# Fitting a nanobody to a HypC/HybG/HupF chaperone

A protein surface that mixes hydrocarbon with charge poses a chemical problem: a binder must cover the greasy side chains without stripping nearby polar groups of water and leaving them unpaired. This site, on an archaeal HypC/HybG/HupF family hydrogenase formation chaperone, interspersed isoleucine, leucine and valine with lysine and arginine across strands and loops.

Target sequence: MCIAVPVRIERIENDGINALVDYGGLKKKVSIILVKDRVKVNDYIIVHAGAAIEKIDQDEARERLALFKQLLEEK

Starting nanobody: EVQLQASGGGLVQAGGSLRLSCAASGRTLSITVTAWFRQAPGKEREFVTAIHRYLDITSYTDSVKGRFTISRDNAKNTVYLEMNSLKPEDTAVYYCATWVYNPDAEDPYASVLKYWGQGTQVTVSS

The two are predicted to dock like this:
């Protein structure tokens, strides 16, 4: 089951190759080495196996997150 | 535990080519990203290139784009760095390193940069 839930970069570590992301309210450390030149704090990314693989447009990220929240809240 | 062995360095004339290898052993299924870094005399260690363990996704520092190619052979647990059109400024000790899952946390979304190979010297003469 592959879930492509966007996560937000909260902070980029001083090394420029690791980031702290907000993952459902939890803070997680992920590698951003594969996208390091293309991402900044507050960007949304897709993470696979502990590594950022793609930057997601802000509007698309918010749309996906709103859909996931709606699905979790429905009975 | 993961052990990394980098090899393939040497002396080459400017314009020449070298192929570096980073062979992994141990708990290799925990590896998520493999990267090459280099450190020239008197400089800080710098990122060169990286490849995802499973997806065909790579990253290169600007100074090597078009000249260096990273690839992998997961059956051999080995990552390669093909270096072409070498320049004297590519002279450095090259290190491979890996991010791995944190197995104690059982968190498939998080990884840490943890394992480093010994360096292999690349010297490019003019």
């Amino acid at each position: 089951m592959c879930i492509a839930v966007p996560v937000r970069i909260e902070r980029i570590e001083n090394d420029g190759i690791n980031a702290l992301v907000d993952y459902g309210g939890l803070k997680k450390k992920v590698s951003i080495i594969l996208v390091k030149d293309r991402v900044k704090v507050n960007d949304y990314i897709i993470v696979h196996a502990g590594a950022a693989i793609e930057k997601i447009d802000q509007d698309e990220a918010r749309e996906r997150l709103a859909l996931f929240k709606q699905l979790l809240e429905e009975k | 535990e993961v052990q990394l062995q980098a090899s393939g360095g040497g002396l080459v004339q400017a314009g020449g080519s070298l192929r570096l290898s980073c062979a992994a052993s141990g708990r290799t299924l925990s590896i998520t990203v493999t990267a090459w870094f280099r450190q020239a005399p008197g400089k800080e260690r710098e990122f060169v290139t990286a490849i995802h363990r499973y997806l065909d996704i790579t990253s290169y520092t600007d100074s090597v784009k078009g000249r260096f190619t990273i690839s992998r052979d997961n059956a051999k647990n080995t990552v390669y760095l093909e270096m072409n059109s070498l320049k004297p400024e590519d002279t450095a000790v090259y290190y491979c390193a890996t991010w791995v899952y944190n197995p104690d946390a059982e968190d498939p979304y998080a990884s840490v940069l943890k394992y480093w190979g010994q360096g292999t010297q690349v010297t490019v003469s003019s």

Residues are numbered sequentially along each chain, not by an antibody scheme. All structures and binding changes described here were computed rather than measured. Each mutant was built on the working design, the best so far, and compared with it.

## Ser59His

Ser59His, in the nanobody's CDR2, gave a better predicted binder. Serine had touched target Leu34 and hydrogen-bonded to the backbone of Ile33. Histidine kept the Leu34 contact, reached Lys36 and bonded to that residue's backbone instead, while nanobody Val33 gained contact with target Ile33. The ring's longer reach may have helped in this setting, and the mutant became the working design.

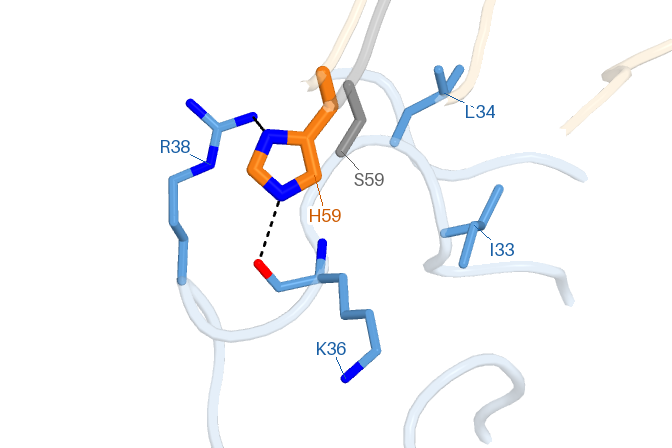
Ser59His beside target Ile33, Leu34, Lys36 and Arg38, with the old side chain gray, the new one orange and target residues blue. In every panel, a dashed line is a polar contact in that particular model; the text goes by what most predictions agree on, which may be fewer bonds.

## Trp99Tyr

In CDR3, Trp99Tyr ranked worse. Tryptophan had rested against target Ile17, Ser31 and Ile33 and formed hydrogen bonds with Asn18 and Ser31. Tyrosine still touched Ser31 and Ile33 but lost Ile17 and both bonds, suggesting that a single ring could not replace the indole's breadth and polar geometry.

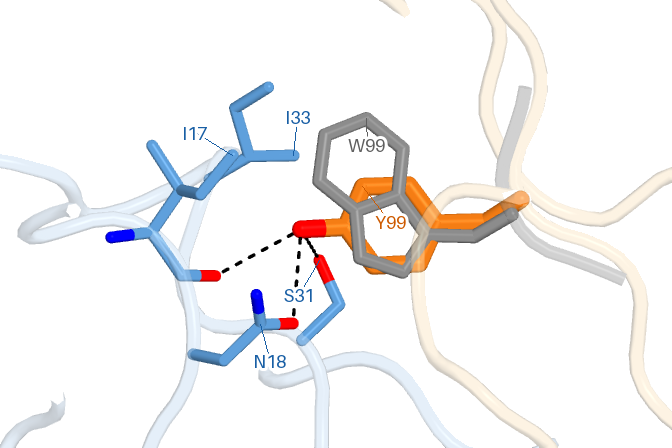
Trp99Tyr with target Ile17, Asn18, Ser31 and Ile33.

## Trp99Arg

Trp99Arg was computed to be strongly unfavorable, and the complex could not be modelled with confidence. Arginine can donate hydrogen bonds, but a flexible, charged chain was probably a poor substitute for a broad ring lying between the target's two isoleucines.

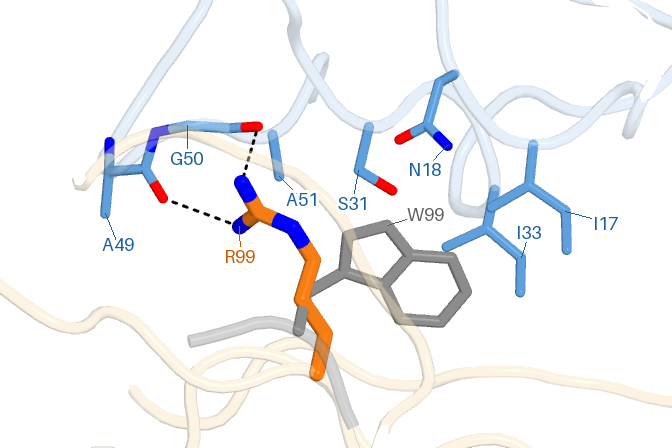
Trp99Arg near target Ile17, Asn18, Ser31 and Ile33.

## Ile57Met

The CDR2 mutation Ile57Met was expected to reduce affinity. Isoleucine had bridged target Leu34 and Ile53, whereas methionine reached only Ile53. Nanobody His59 also lost its bond to the target's Lys36 backbone. Both side chains are nonpolar, so shape was the likelier cause.

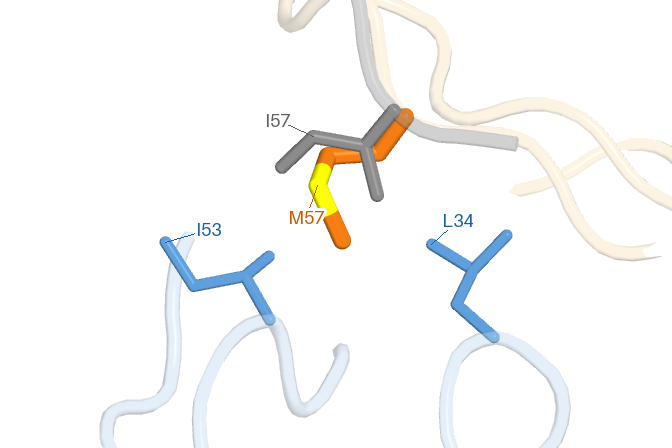
Ile57Met with target Leu34 and Ile53.

## Ser111Asp

Ser111Asp, in CDR3, left the ranking about unchanged. Serine's contact with target Gly50 gave way to a hydrogen bond between aspartate and the Lys29 backbone. Elsewhere, nanobody Thr32 bonded to the target's Ala49 backbone and Val112 met target Val30. The cost of partly dehydrating a carboxylate may have offset these gains, and serine stayed.

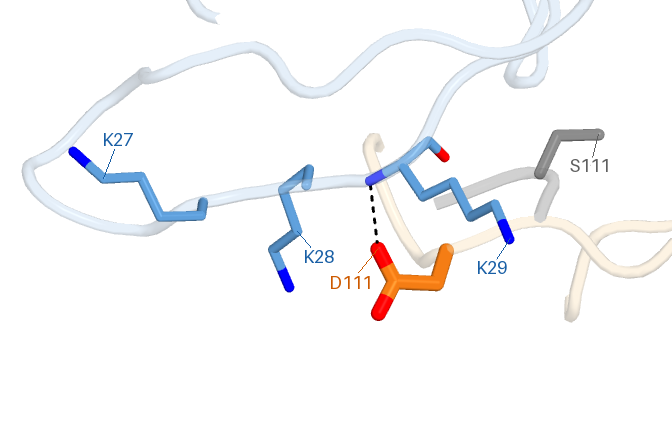
Ser111Asp near target Lys27, Lys28 and Lys29, with the old binder laid onto the new pose.

## Thr58Ile

A poorer predicted binder came from Thr58Ile in CDR2. Threonine had only grazed target Leu34, and isoleucine found no lasting partner. In CDR3, Pro108 gained a backbone hydrogen bond with target Gly50 and Tyr109 touched target Val7, so the contacts did not explain the decline.

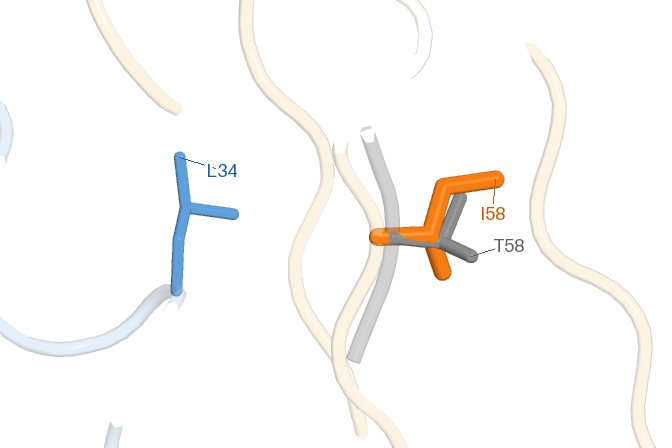
Thr58Ile beside target Leu34.

## Ile51Phe

Ile51Phe ranked far worse and yielded no reliable complex. This CDR2 isoleucine had scarcely met target Leu34. The position commonly faces into a nanobody's core, so a bulky ring may have disturbed the support for the binding loop.

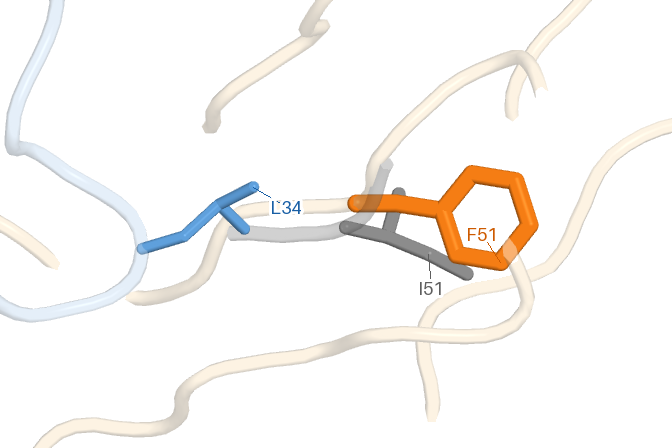
Ile51Phe near target Leu34.

## Thr32Val

In CDR1, Thr32Val was computed to be unfavorable. Both side chains lay against target Ala49, so the contacts offered no clear reason. Valine has nearly threonine's shape but lacks its hydroxyl, which hinted that the polar group was useful beside this target loop.

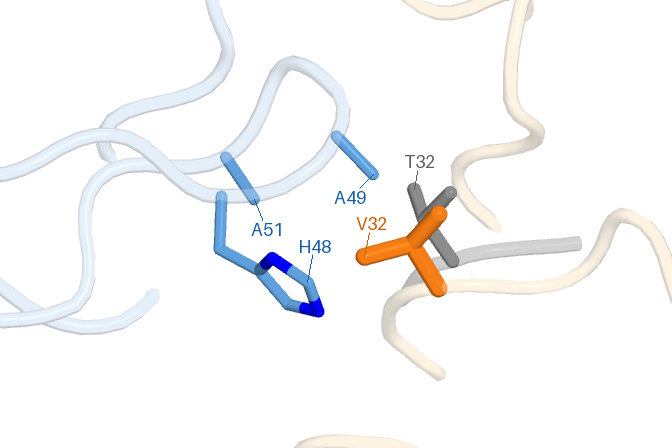
Thr32Val with target His48, Ala49 and Ala51.

## Ile57Leu

Ile57Leu produced a poorer predicted binder. Like methionine, leucine kept target Ile53 but lost Leu34. Nanobody Leu55 also slipped away from target His48, although Tyr109 gained a bond to the target's Val5 backbone. Isoleucine branches closer to the main chain than its isomer, and that shape apparently let it span both hydrophobic partners.

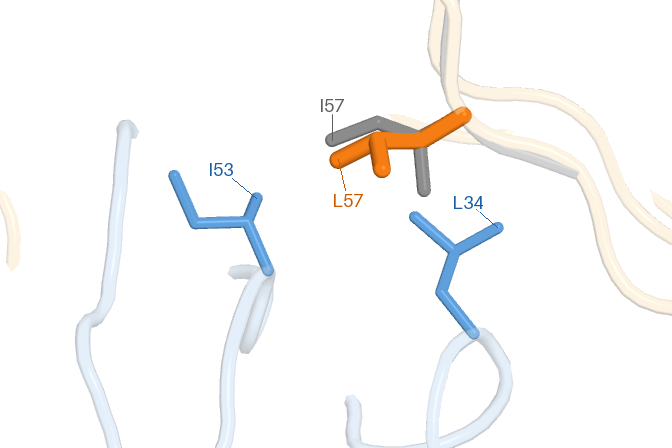
Ile57Leu with target Leu34 and Ile53.

## Ala110Leu

The CDR3 mutation Ala110Leu ranked worse. Alanine had merely brushed target Lys29, while leucine lay against Tyr23, Lys28 and Val30 and formed a backbone-to-backbone hydrogen bond with Lys29. The richer contacts did not account for the outcome, though the loop may have been strained in making them.

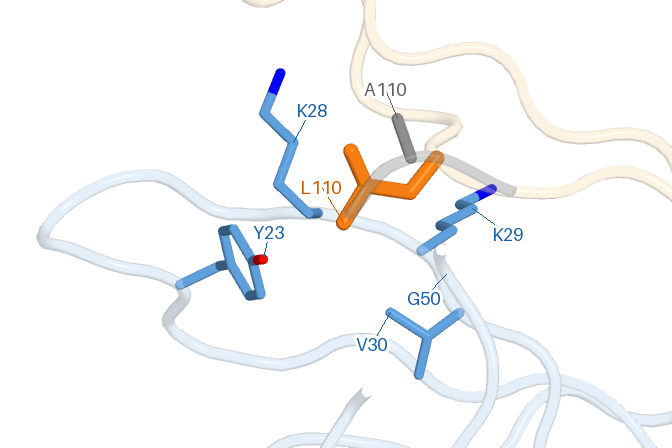
Ala110Leu among target Tyr23, Lys28, Lys29, Val30 and Gly50.

## His52Tyr

His52Tyr, in CDR2, was expected to reduce affinity sharply, and no dependable binding arrangement emerged. Histidine had sat against target Leu34. The longer tyrosine may not have fitted the space between that residue and target His48.

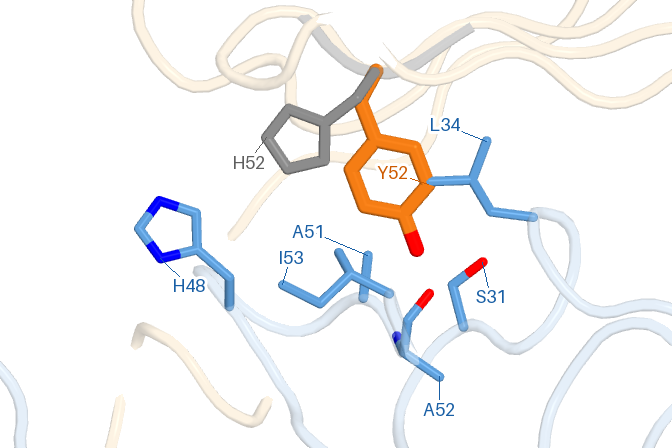
His52Tyr near target Ser31, Leu34, His48 and Ile53, with the mutant laid onto the earlier design's pose.

## Ala50Met

Ala50Met was a far poorer predicted binder, with its placement on the target left uncertain. The methyl group of this CDR2 alanine had already touched target Ile33. Methionine offered suitably nonpolar chemistry but probably needed more room than the interface allowed.

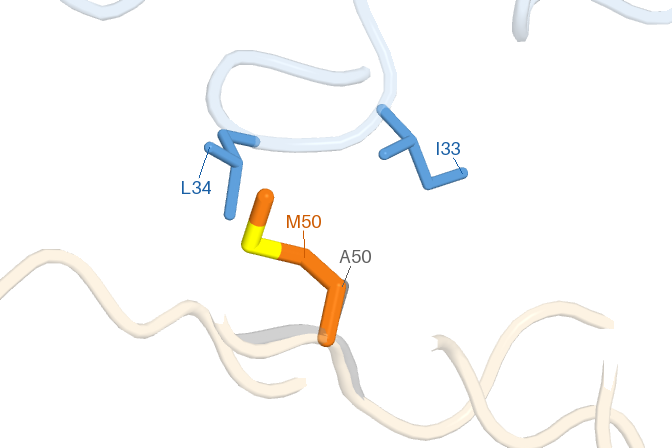
Ala50Met beside target Ile33 and Leu34, with the mutant laid onto the earlier design's pose.

## Thr32Ala

Shortening the CDR1 threonine through Thr32Ala was computed to be unfavorable. Its contact with target Ala49 dwindled to a faint touch. Since valine had preserved that contact and also ranked worse, the position seemed to benefit from threonine's hydroxyl and perhaps its bulk too.

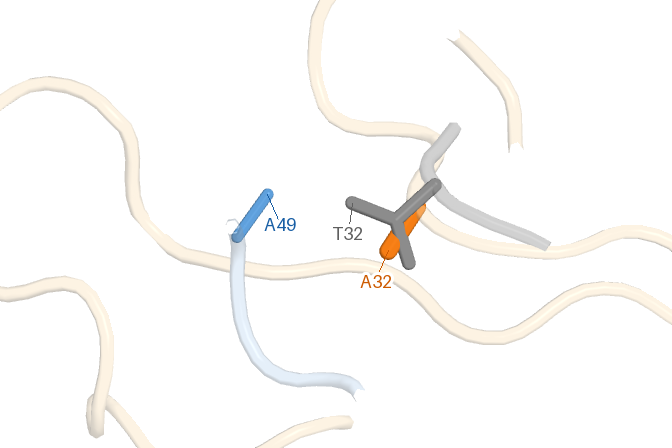
Thr32Ala beside target Ala49.

## Ser111Phe

Ser111Phe was expected to enhance affinity. In place of serine's contact with target Gly50, phenylalanine settled against Val30 and Lys28. Despite its charged tip, lysine has a hydrocarbon stem that a ring can cover, so nonpolar burial plausibly contributed.

Elsewhere, nanobody Thr32 bonded to the target's Ala49 backbone, framework Phe37 met target Ile33, and Tyr109 formed a hydrogen bond with target Arg11. This mutant, carrying His59 and Phe111, became the working design.

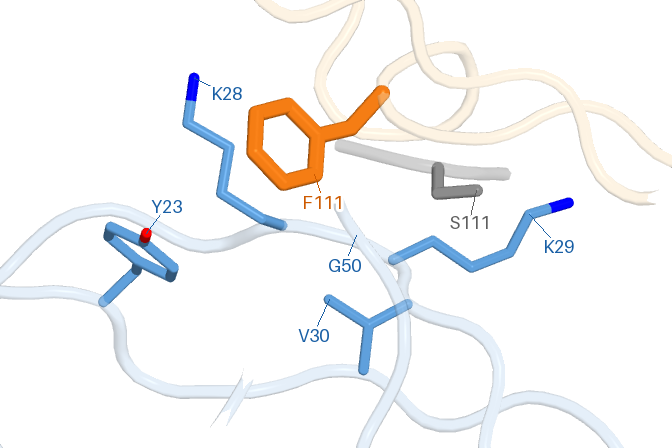
Ser111Phe among target Tyr23, Lys28, Lys29, Val30 and Gly50, with the old binder laid onto the new pose.

## Lys114Leu

Further along CDR3, Lys114Leu ranked better. Lysine had rested on target Ile17, whereas leucine only skimmed Ile17 and Asn18, and nanobody His59 lost a contact with target Arg38. The contacts thus did not explain the gain. Removing a positive charge near a site rich in lysine and arginine may have helped. Leu114 joined His59 and Phe111 in the working design.

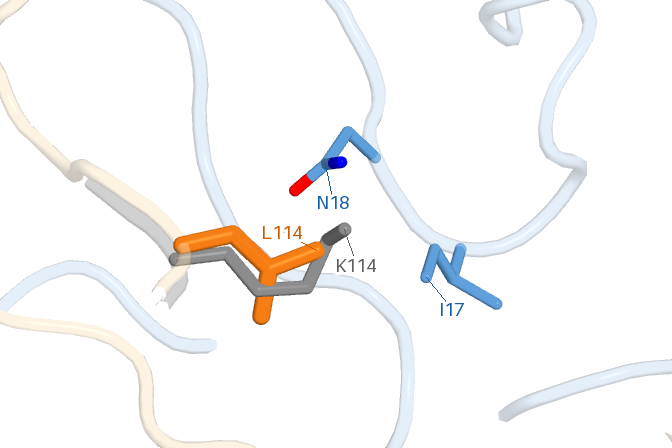
Lys114Leu beside target Ile17 and Asn18.

## His59Ser

The reversion His59Ser was computed to be roughly neutral. Serine retained target Leu34 but gave up both the contact with Lys36 and the bond to its backbone. Histidine's earlier advantage therefore seemed to depend on context, fading once CDR3 had changed. The working design kept His59.

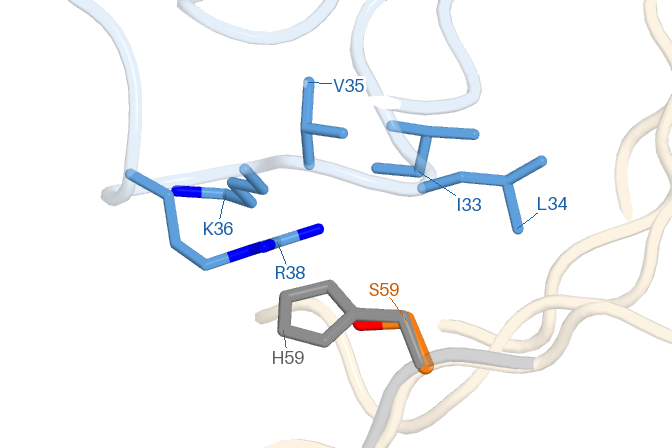
His59Ser with target Ile33, Leu34, Val35, Lys36 and Arg38.

## Phe111Asp

Phe111Asp gave a poorer predicted binder. The ring had by now covered target Tyr23, Lys28 and Val30, while aspartate touched Lys29 and bonded to its backbone. Nanobody Tyr109 and Val112 gained interactions, but Thr32 and Pro108 lost hydrogen bonds to the target backbone, and Tyr101 left target Gly50. Together with the earlier tie between aspartate and serine, this suggested that the patch rewarded nonpolar coverage more than negative charge, despite its lysines.

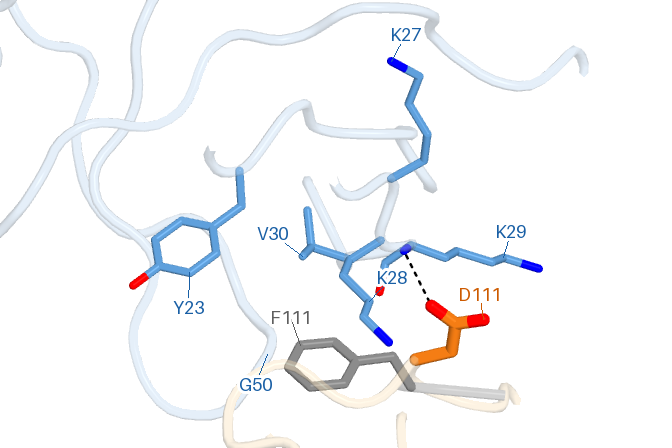
Phe111Asp near target Tyr23, Lys27, Lys28, Lys29 and Val30.

## Ile51Val

Ile51Val ranked about level with the working design and was not adopted. Both residues made only glancing contact with target Leu34. Tolerance of a smaller branched side chain, but not of phenylalanine, was consistent with a supporting position that had little spare room.

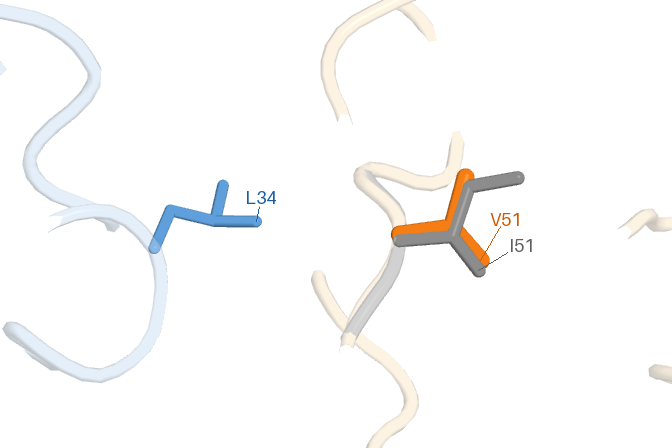
Ile51Val near target Leu34.

## The resulting design

The best design carried Ser59His, Ser111Phe and Lys114Leu. It was a far better predicted binder than the starting nanobody, and its interface was modelled with confidence.

Final sequence: EVQLQASGGGLVQAGGSLRLSCAASGRTLSITVTAWFRQAPGKEREFVTAIHRYLDITHYTDSVKGRFTISRDNAKNTVYLEMNSLKPEDTAVYYCATWVYNPDAEDPYAFVLLYWGQGTQVTVSS

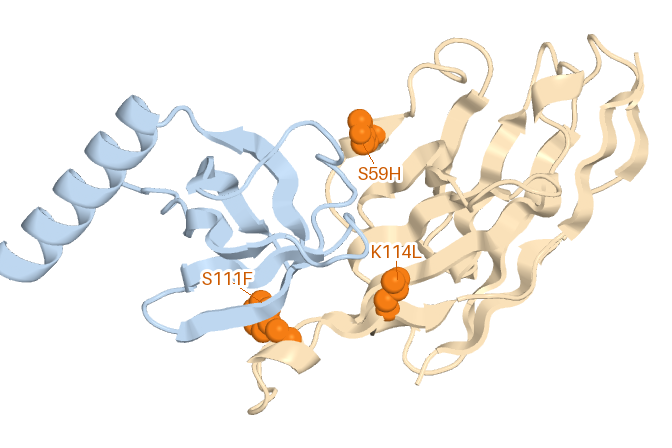
The whole final complex, with the target pale blue, the nanobody pale orange and side chains that differ from the start shown as orange spheres.

## What the predictions favored

The predictions favored a closely fitted cover over target Ile33, Leu34 and Ile53. In the nanobody, that meant a small Ala50, a compact His52 ring and a β-branched Ile57, accompanied by Val33, Leu55 and framework Phe37 and Phe47. Trp99 combined nonpolar contact at target Ile17 and Ile33 with hydrogen bonds to Asn18 and Ser31, while Thr32 supplied a small polar side chain beside target Ala49.

In CDR3, the preferred residues were an aromatic Phe111 over target Tyr23, Lys28 and Val30, and leucine rather than lysine at position 114. Histidine and serine ultimately served about equally at position 59, as did isoleucine and valine at 51.

The changes to avoid were extra bulk at nanobody positions 50 to 52, replacing Trp99, reshaping Ile57, removing the Thr32 hydroxyl and placing larger hydrophobic residues at 58 or 110. In these models, the target rewarded nonpolar surface where its shape fitted, and additional contacts alone did not guarantee a better predicted binder.